Interviewer: The target is a PRC-barrel domain-containing protein from unclassified Candidatus Bathyarchaeota.

Target sequence: MVNVNTLLGKNVVGDDARLIGSVTGVEVELLPSWKITHLHVSLTEETTRELGYKKPFLGSVEVLIPISIVKAVGDLISLDKKTAELKDIVEPTKK

Starting nanobody, numbered sequentially: QVQLQESGGGLVQAGGSLRLSCAASGNIDSISPRGWYRQAPGKEREFVAAIFSGGSTIYADSVKGRFTISRDNAKNTVYLQMNSLKPEDTAVYYCASVLQDYWGQGTQVTVSS

Structure prediction before any mutation:
Amino acid sequence: MVNVNTLLGKNVVGDDARLIGSVTGVEVELLPSWKITHLHVSLTEETTRELGYKKPFLGSVEVLIPISIVKAVGDLISLDKKTAELKDIVEPTKK
Amino acid sequence: QVQLQESGGGLVQAGGSLRLSCAASGNIDSISPRGWYRQAPGKEREFVAAIFSGGSTIYADSVKGRFTISRDNAKNTVYLQMNSLKPEDTAVYYCASVLQDYWGQGTQVTVSS
Repeated sequence: MVNVNTLLGKNVVGDDARLIGSVTGVEVELLPSWKITHLHVSLTEETTRELGYKKPFLGSVEVLIPISIVKAVGDLISLDKKTAELKDIVEPTKK
Repeated sequence: QVQLQESGGGLVQAGGSLRLSCAASGNIDSISPRGWYRQAPGKEREFVAAIFSGGSTIYADSVKGRFTISRDNAKNTVYLQMNSLKPEDTAVYYCASVLQDYWGQGTQVTVSS
């Protein structure tokens, strides 16, 4: 059992051991089950470039990462996908 | 099996510098990302810095700007350059493979005021 507040700020790493970004929030399907469906992740500049997103002048690109590809949660959150595989899996969040 | 060995610890006056080394041997493919943790007497072990595949680094807020993690892939060695040391940095420093729960035995760093 994990306190959701401990997820905020955790670094996210791909199955290729590359730093992807850090958690900024979670997406929750409230009813009926209050199920977490995605992590909101602020990407590193490297990952932003590798996924083909344009860097904003201010801030960072944020994406939704489905919980289904999370392999483990410890000091870091590890995914079961390599960085290059994320292009077809994740989607940018708000503008 | 992975073996990690720290070196470079010691006694230094406040404001001084040390460079820690962490040599790795064994199944090297399983030791990324590489990181440093520290544990002061009576305290929980805390994260210090990590270096990832591709060269990205992260640091604890308490050491940003003073400590630099780097690696030499040819030697399978990760370094922690520690500058502007403070008495609060006194601890046993451990290197680790952050995801695979491999740990070194630790090296003592003591910063005198």

Designer: Every structure and outcome here is a model's prediction, not a lab measurement.

Interviewer: The first round is V98S, in the binder's CDR3. What does the valine touch, and how does serine fare?

Designer: Val98 rests against the target's Leu76. The variant ranks far worse than the starting design, our reference, and the model cannot place it reliably. A small polar side chain probably makes a poor partner for that leucine.

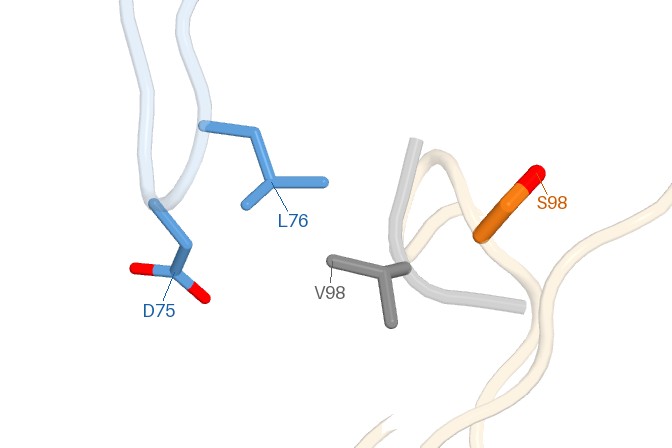
V98S is overlaid on the reference pose near Asp75 and Leu76, with the old side chain gray, the new one orange and target residues blue. Throughout, dashed lines are the polar contacts of just the one model drawn; the text counts only contacts that most of the models share.

Interviewer: What about D101G, in the same loop?

Designer: The binder's Asp101 has no consistent contact with the target, and the variant ranks about the same. Glycine makes no steady contact either, so the acidic side chain seems dispensable. The reference keeps aspartate.

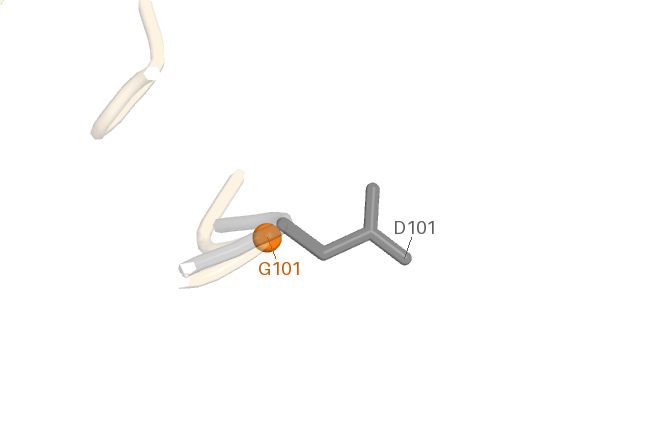
D101G is shown with no target residue close enough to draw.

Interviewer: And L99N, also in CDR3?

Designer: Leu99 lies against the target's Val13, Leu76 and Ser78. Asparagine ranks far lower and leaves the pose uncertain. The two side chains are similar in size, so the likely trouble is putting a polar amide against a mostly hydrophobic patch.

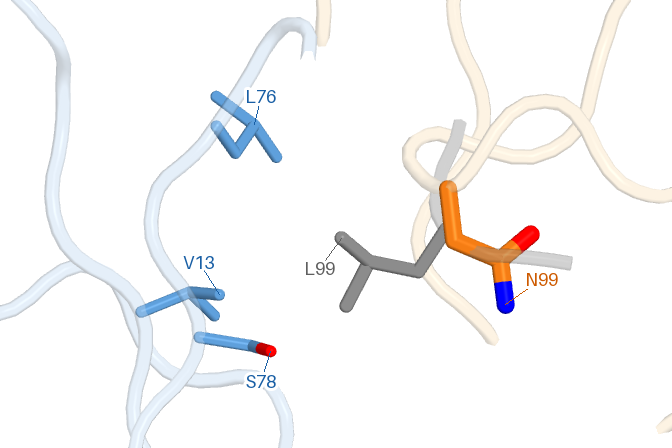
L99N is overlaid on the reference pose beside the target's Val13, Leu76 and Ser78.

Interviewer: Over in CDR1, what does P33S do?

Designer: Pro33 only grazes the target's Val13, Ala17 and Leu76. With serine, the design ranks level with the reference, so proline stays. Ser33 hydrogen-bonds to the backbone of Ala17, while the binder's Phe47, Val98 and Leu99 gain contacts with Asp75, Val13 and Ala17, respectively. However, the binder's Tyr37 loses its hydrogen bond to Asp75, Ser53 loses its bond to the Asp16 backbone, and Phe52 leaves Leu76. Gains and losses appear to cancel.

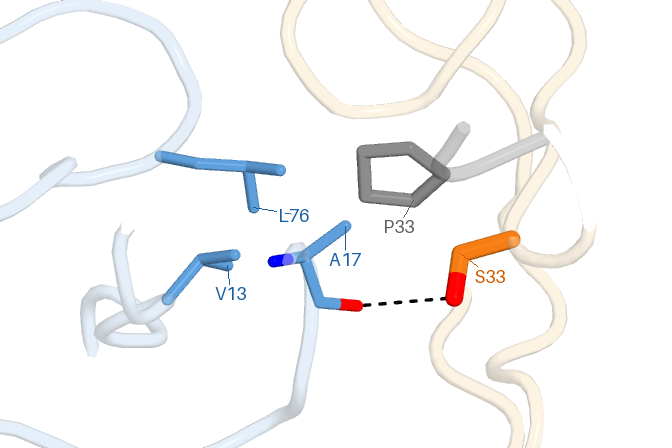
P33S is shown with the target's Val13, Ala17 and Leu76.

Interviewer: How does F52L fare in CDR2?

Designer: Phe52 sits against the target's Val13, Leu19 and Leu76, a hydrophobic cluster formed by a strand and nearby loops. Leucine ranks far worse, with no dependable pose. Being hydrophobic is evidently not enough; it may take a broad, flat ring to span those side chains.

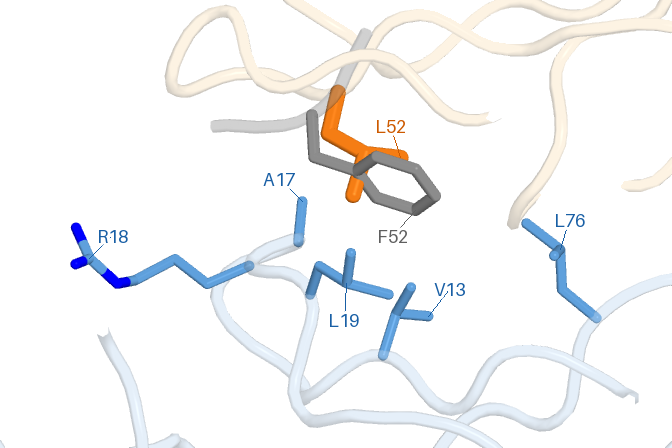
F52L is shown among the target's Val13, Ala17, Arg18, Leu19 and Leu76.

Interviewer: Back at the binder's position 33, what happens with P33L?

Designer: This again replaces the proline that brushes the target's Val13, Ala17 and Leu76. The design ranks far below the reference, and its placement becomes unclear. Since serine is tolerated, losing the proline ring is an unlikely explanation. More probably, leucine is too large for the space.

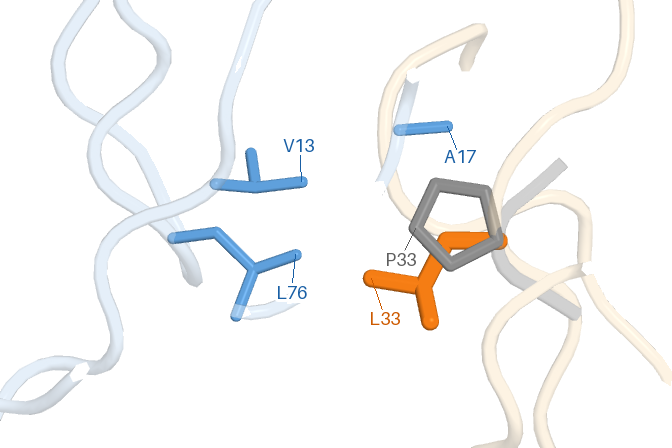
P33L is overlaid on the reference pose near the target's Val13, Ala17 and Leu76.

Interviewer: Next is S56V, in CDR2.

Designer: Ser56 touches the target's Leu19 and hydrogen-bonds to Glu46, which sits in a helix. Valine ranks far worse, and no convincing arrangement emerges. It has no hydroxyl, and a purely nonpolar group may be unwelcome so near the glutamate.

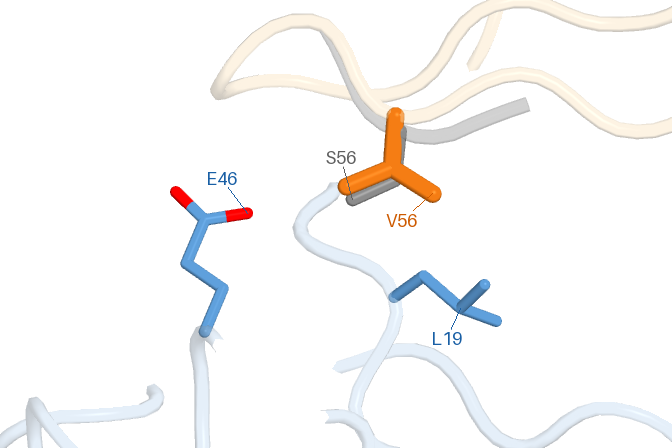
S56V is shown with the target's Leu19 and Glu46.

Interviewer: What comes of I58N, further along CDR2?

Designer: Ile58 leans on Asn11, in a target strand. This variant ranks far lower, without a trustworthy pose. An amide could in principle hydrogen-bond to that asparagine, but isoleucine's shape and nonpolar surface seem to matter more. A polar target residue does not always call for a polar partner.

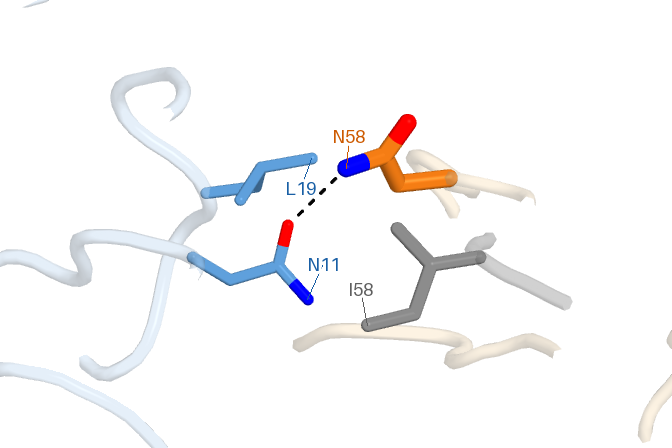
I58N is shown with the target's Asn11 and Leu19.

Interviewer: And S53R, in the same loop?

Designer: Ser53 lies along a target loop, touching Ala17 and Arg18. It hydrogen-bonds to the backbone of Asp16, and its own backbone bonds to that of Ala17. With arginine the design ranks far worse, and the model cannot settle on a complex. The long side chain may crowd this close fit, and its positive charge could be repelled by Arg18.

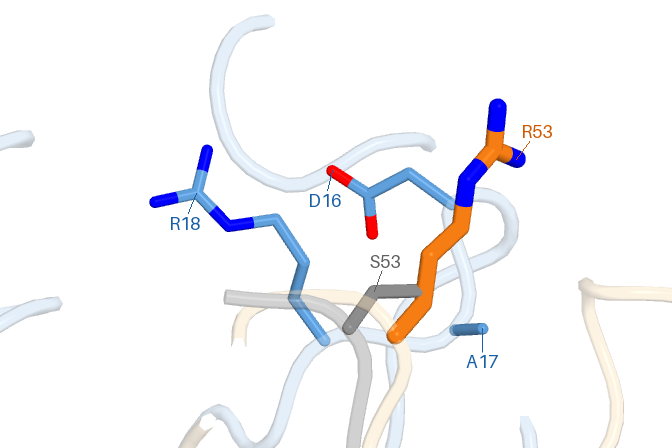
S53R is shown beside the target's Asp16, Ala17 and Arg18.

Interviewer: What about its neighbor, with G54N?

Designer: The binder's Gly54 makes only glancing contact with the target's Glu46. Asparagine ranks worse, though less dramatically, and the pose is doubtful. So faint a contact doesn't explain the drop. Perhaps the CDR2 turn relies on glycine's backbone freedom.

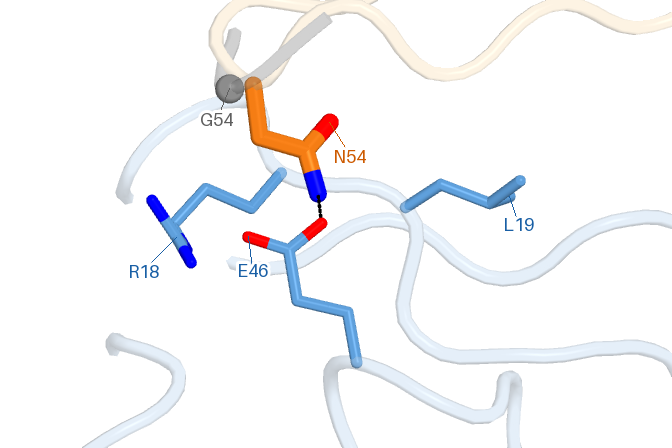
G54N is shown with the target's Arg18, Leu19 and Glu46.

Interviewer: Where does F52G land?

Designer: It removes the binder's ring from the target's Val13, Leu19 and Leu76, and it ranks far lower. The model finds no reliable placement. With no side chain there, the hydrophobic cluster presumably goes uncovered.

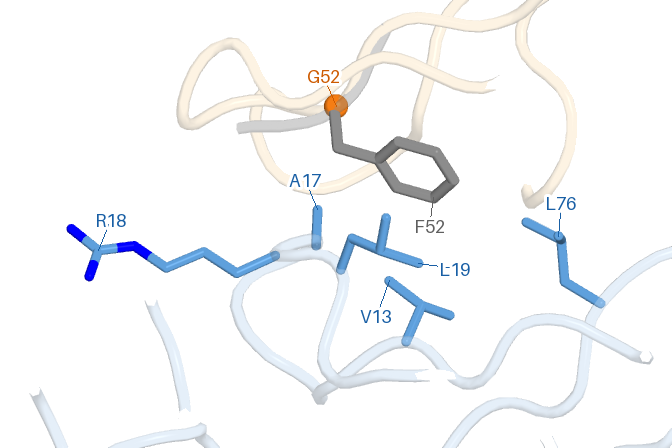
F52G is overlaid on the reference pose among the target's Val13, Ala17, Arg18, Leu19 and Leu76.

Interviewer: Then there is P33V, in CDR1.

Designer: The reference still has Pro33, just skimming the target's Val13, Ala17 and Leu76. Valine ranks better, so this design becomes the reference. Val33 now sits properly against Ala17. Elsewhere, the binder's Ser53 loses its bond to the Asp16 backbone and its contact with Arg18, and Leu99 leaves Ser78. Valine plausibly fills a small gap that serine cannot fill and leucine overfills.

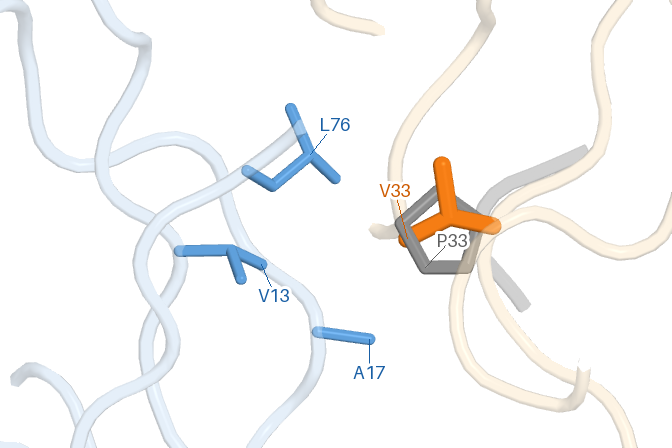
P33V is shown with the target's Val13, Ala17 and Leu76.

Interviewer: With Val33 carried forward, what does S56T do?

Designer: In this reference, Ser56 touches the target's Leu19 but no longer shows the hydrogen bond to Glu46. The ranking is essentially unchanged, and serine stays. Threonine keeps the Leu19 contact. It is shaped like valine but has a hydroxyl, which suggests that polarity matters here even without a steady hydrogen bond. The comparison is imperfect, because S56V belongs to the earlier reference.

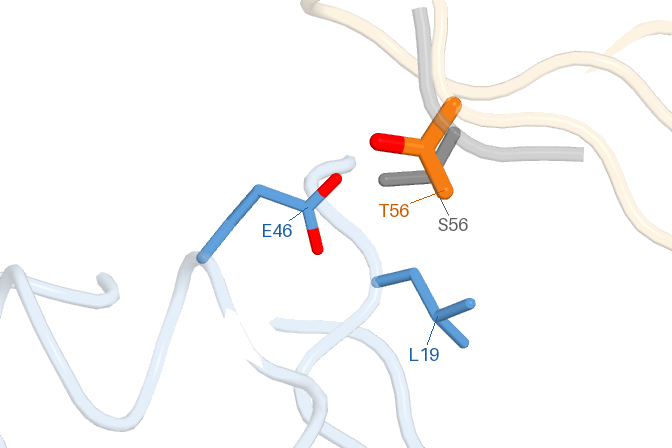
S56T is shown with the target's Leu19 and Glu46.

Interviewer: Returning to CDR3, how does L99M compare?

Designer: Leu99 now contacts the target's Val13 and Leu76. Methionine ranks lower. It keeps Val13 but loses Leu76, so an unbranched, flexible chain may fit this spot less snugly than leucine does.

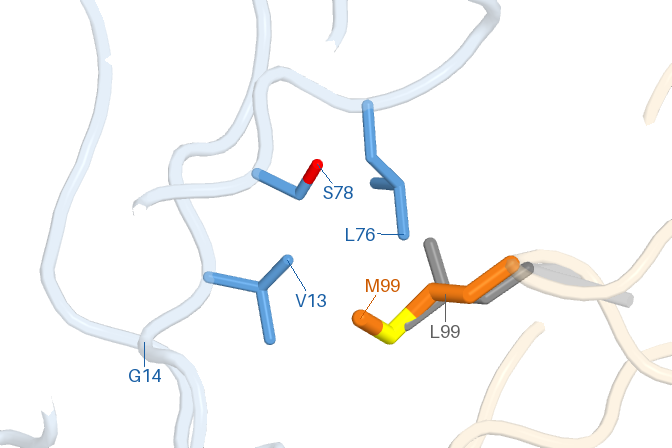
L99M is shown with the target's Val13, Gly14, Leu76 and Ser78.

Interviewer: And next door, V98M?

Designer: The binder's Val98 still rests on the target's Leu76. This mutation ranks higher and joins Val33 in the reference. Met98 touches the same leucine, so no new partner accounts for the gain. The longer hydrophobic chain may simply cover it better, which would fit serine's poor showing at this position.

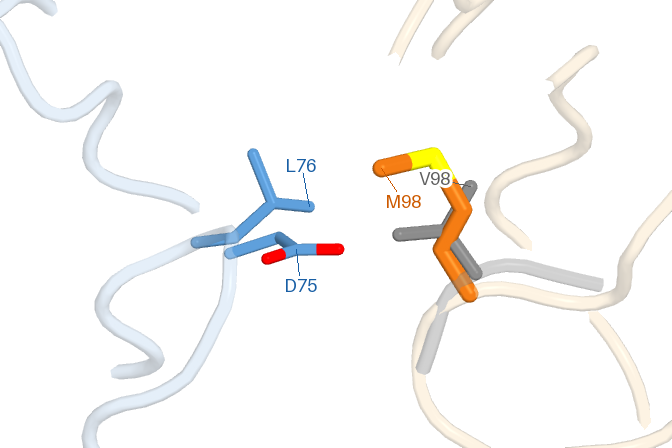
V98M is shown with the target's Asp75 and Leu76.

Interviewer: On that background, what happens with L99P?

Designer: With Met98 beside it, the binder's Leu99 touches the target's Val13. Proline ranks far worse, and the pose is no longer well defined. It has less reach than leucine and constrains the backbone, so it could both forfeit that contact and distort CDR3.

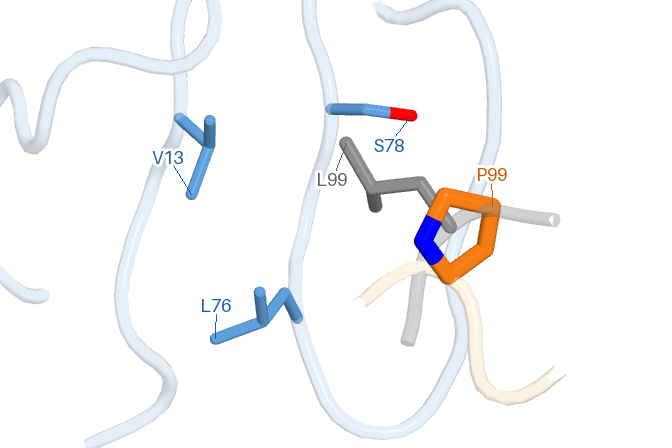
L99P is shown with the target's Val13, Leu76 and Ser78.

Interviewer: What does adding a hydroxyl with F52Y do?

Designer: The binder's Phe52 still spans the target's Val13, Leu19 and Leu76. The tyrosine variant ranks far below the reference, even though it keeps all those partners. The binder's Val33 also gains contact with Leu76 and Ile58 with Leu19, while the framework residue Tyr37 stops pressing against Asp75. These shifts don't clearly explain so large a drop. One possibility is that the hydroxyl ends up in nonpolar surroundings without a hydrogen-bond partner.

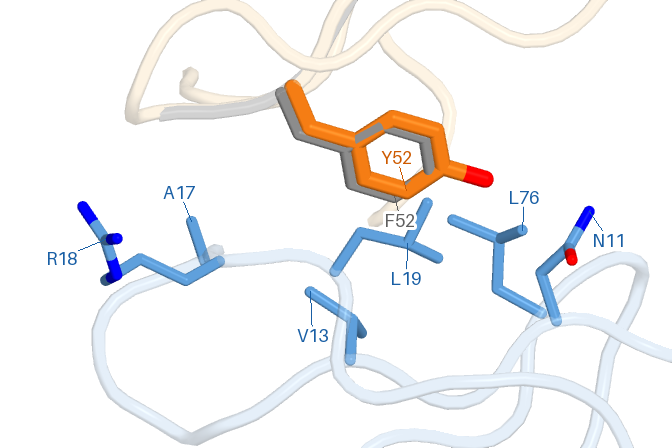
F52Y is shown among the target's Asn11, Val13, Ala17, Arg18, Leu19 and Leu76.

Interviewer: F52L comes up again, now alongside Val33 and Met98. How does it fare?

Designer: The ring it replaces covers the same target residues, Val13, Leu19 and Leu76. Once more leucine ranks far worse and yields no credible pose. The mutations carried forward apparently cannot make up for the missing phenylalanine.

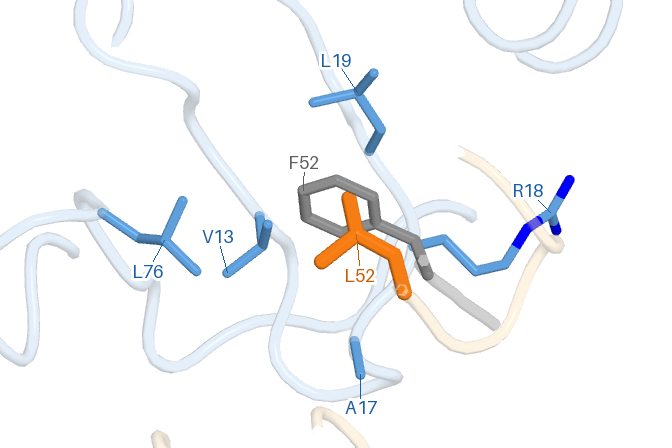
F52L is shown with the target's Val13, Ala17, Arg18, Leu19 and Leu76.

Interviewer: And S53T, in CDR2?

Designer: Ser53 touches the target's Ala17, and their backbones share a hydrogen bond. Threonine ranks on a par with serine, so the reference stands. It keeps both interactions and adds contact with Arg18, to no evident benefit. There seems to be room for an extra methyl group, though not for an arginine.

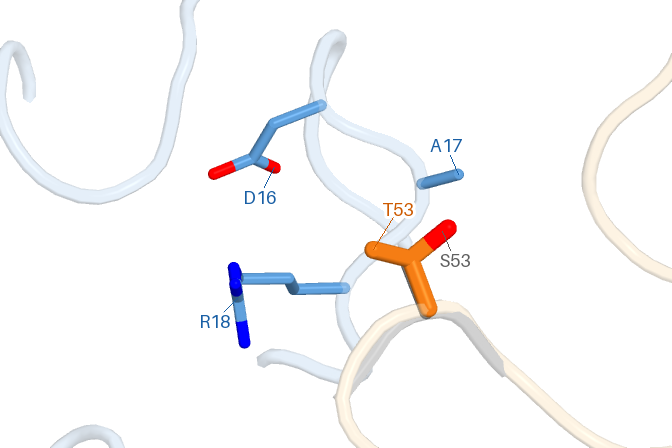
S53T is shown beside the target's Asp16, Ala17 and Arg18.

Interviewer: Which design comes out best overall?

Designer: The one carrying P33V and V98M. It ranks far better than the starting nanobody, and its predicted interface is confident.

Final sequence: QVQLQESGGGLVQAGGSLRLSCAASGNIDSISVRGWYRQAPGKEREFVAAIFSGGSTIYADSVKGRFTISRDNAKNTVYLQMNSLKPEDTAVYYCASMLQDYWGQGTQVTVSS

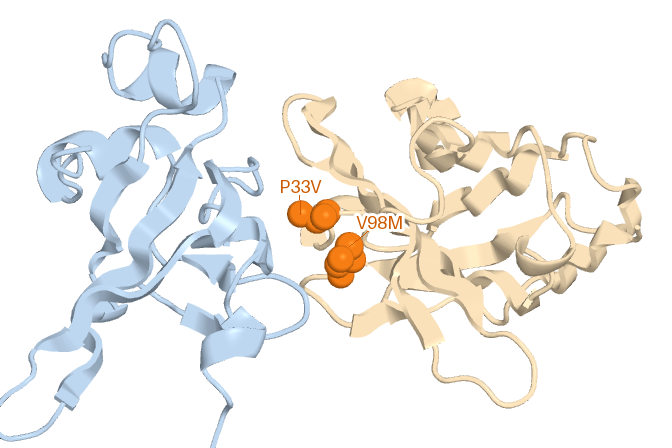
The whole final complex shows the target in pale blue and the binder in pale orange, with side chains that differ from the start as orange spheres.

Interviewer: So what does this target want from a binder?

Designer: The predictions favor well-fitted hydrophobic side chains over the target's Val13, Leu19 and Leu76. The binder's Phe52 spans that cluster, and leucine, glycine and tyrosine all rank far lower in its place. CDR3 does best with methionine at 98 against Leu76 and leucine at 99 against Val13. Position 33 favors valine, a compact partner for Ala17, and Ile58 supplies a nonpolar surface against Asn11.

Around that core, the predictions favor serine or threonine at binder position 53, whose backbone bonds to Ala17, and at 56, beside Leu19. Glycine is preferred to asparagine at 54. The framework's Tyr37 touches and hydrogen-bonds to the target's Asp75, though no mutation tests its importance.

On the binder, they argue against polar replacements at 58, 98 and 99, proline at 99, bulky side chains at 33 and 53, and losing the hydroxyl at 56. Extra contacts alone are a poor guide, since the predicted gains seem to come from matching each side chain's size and chemistry to the space available.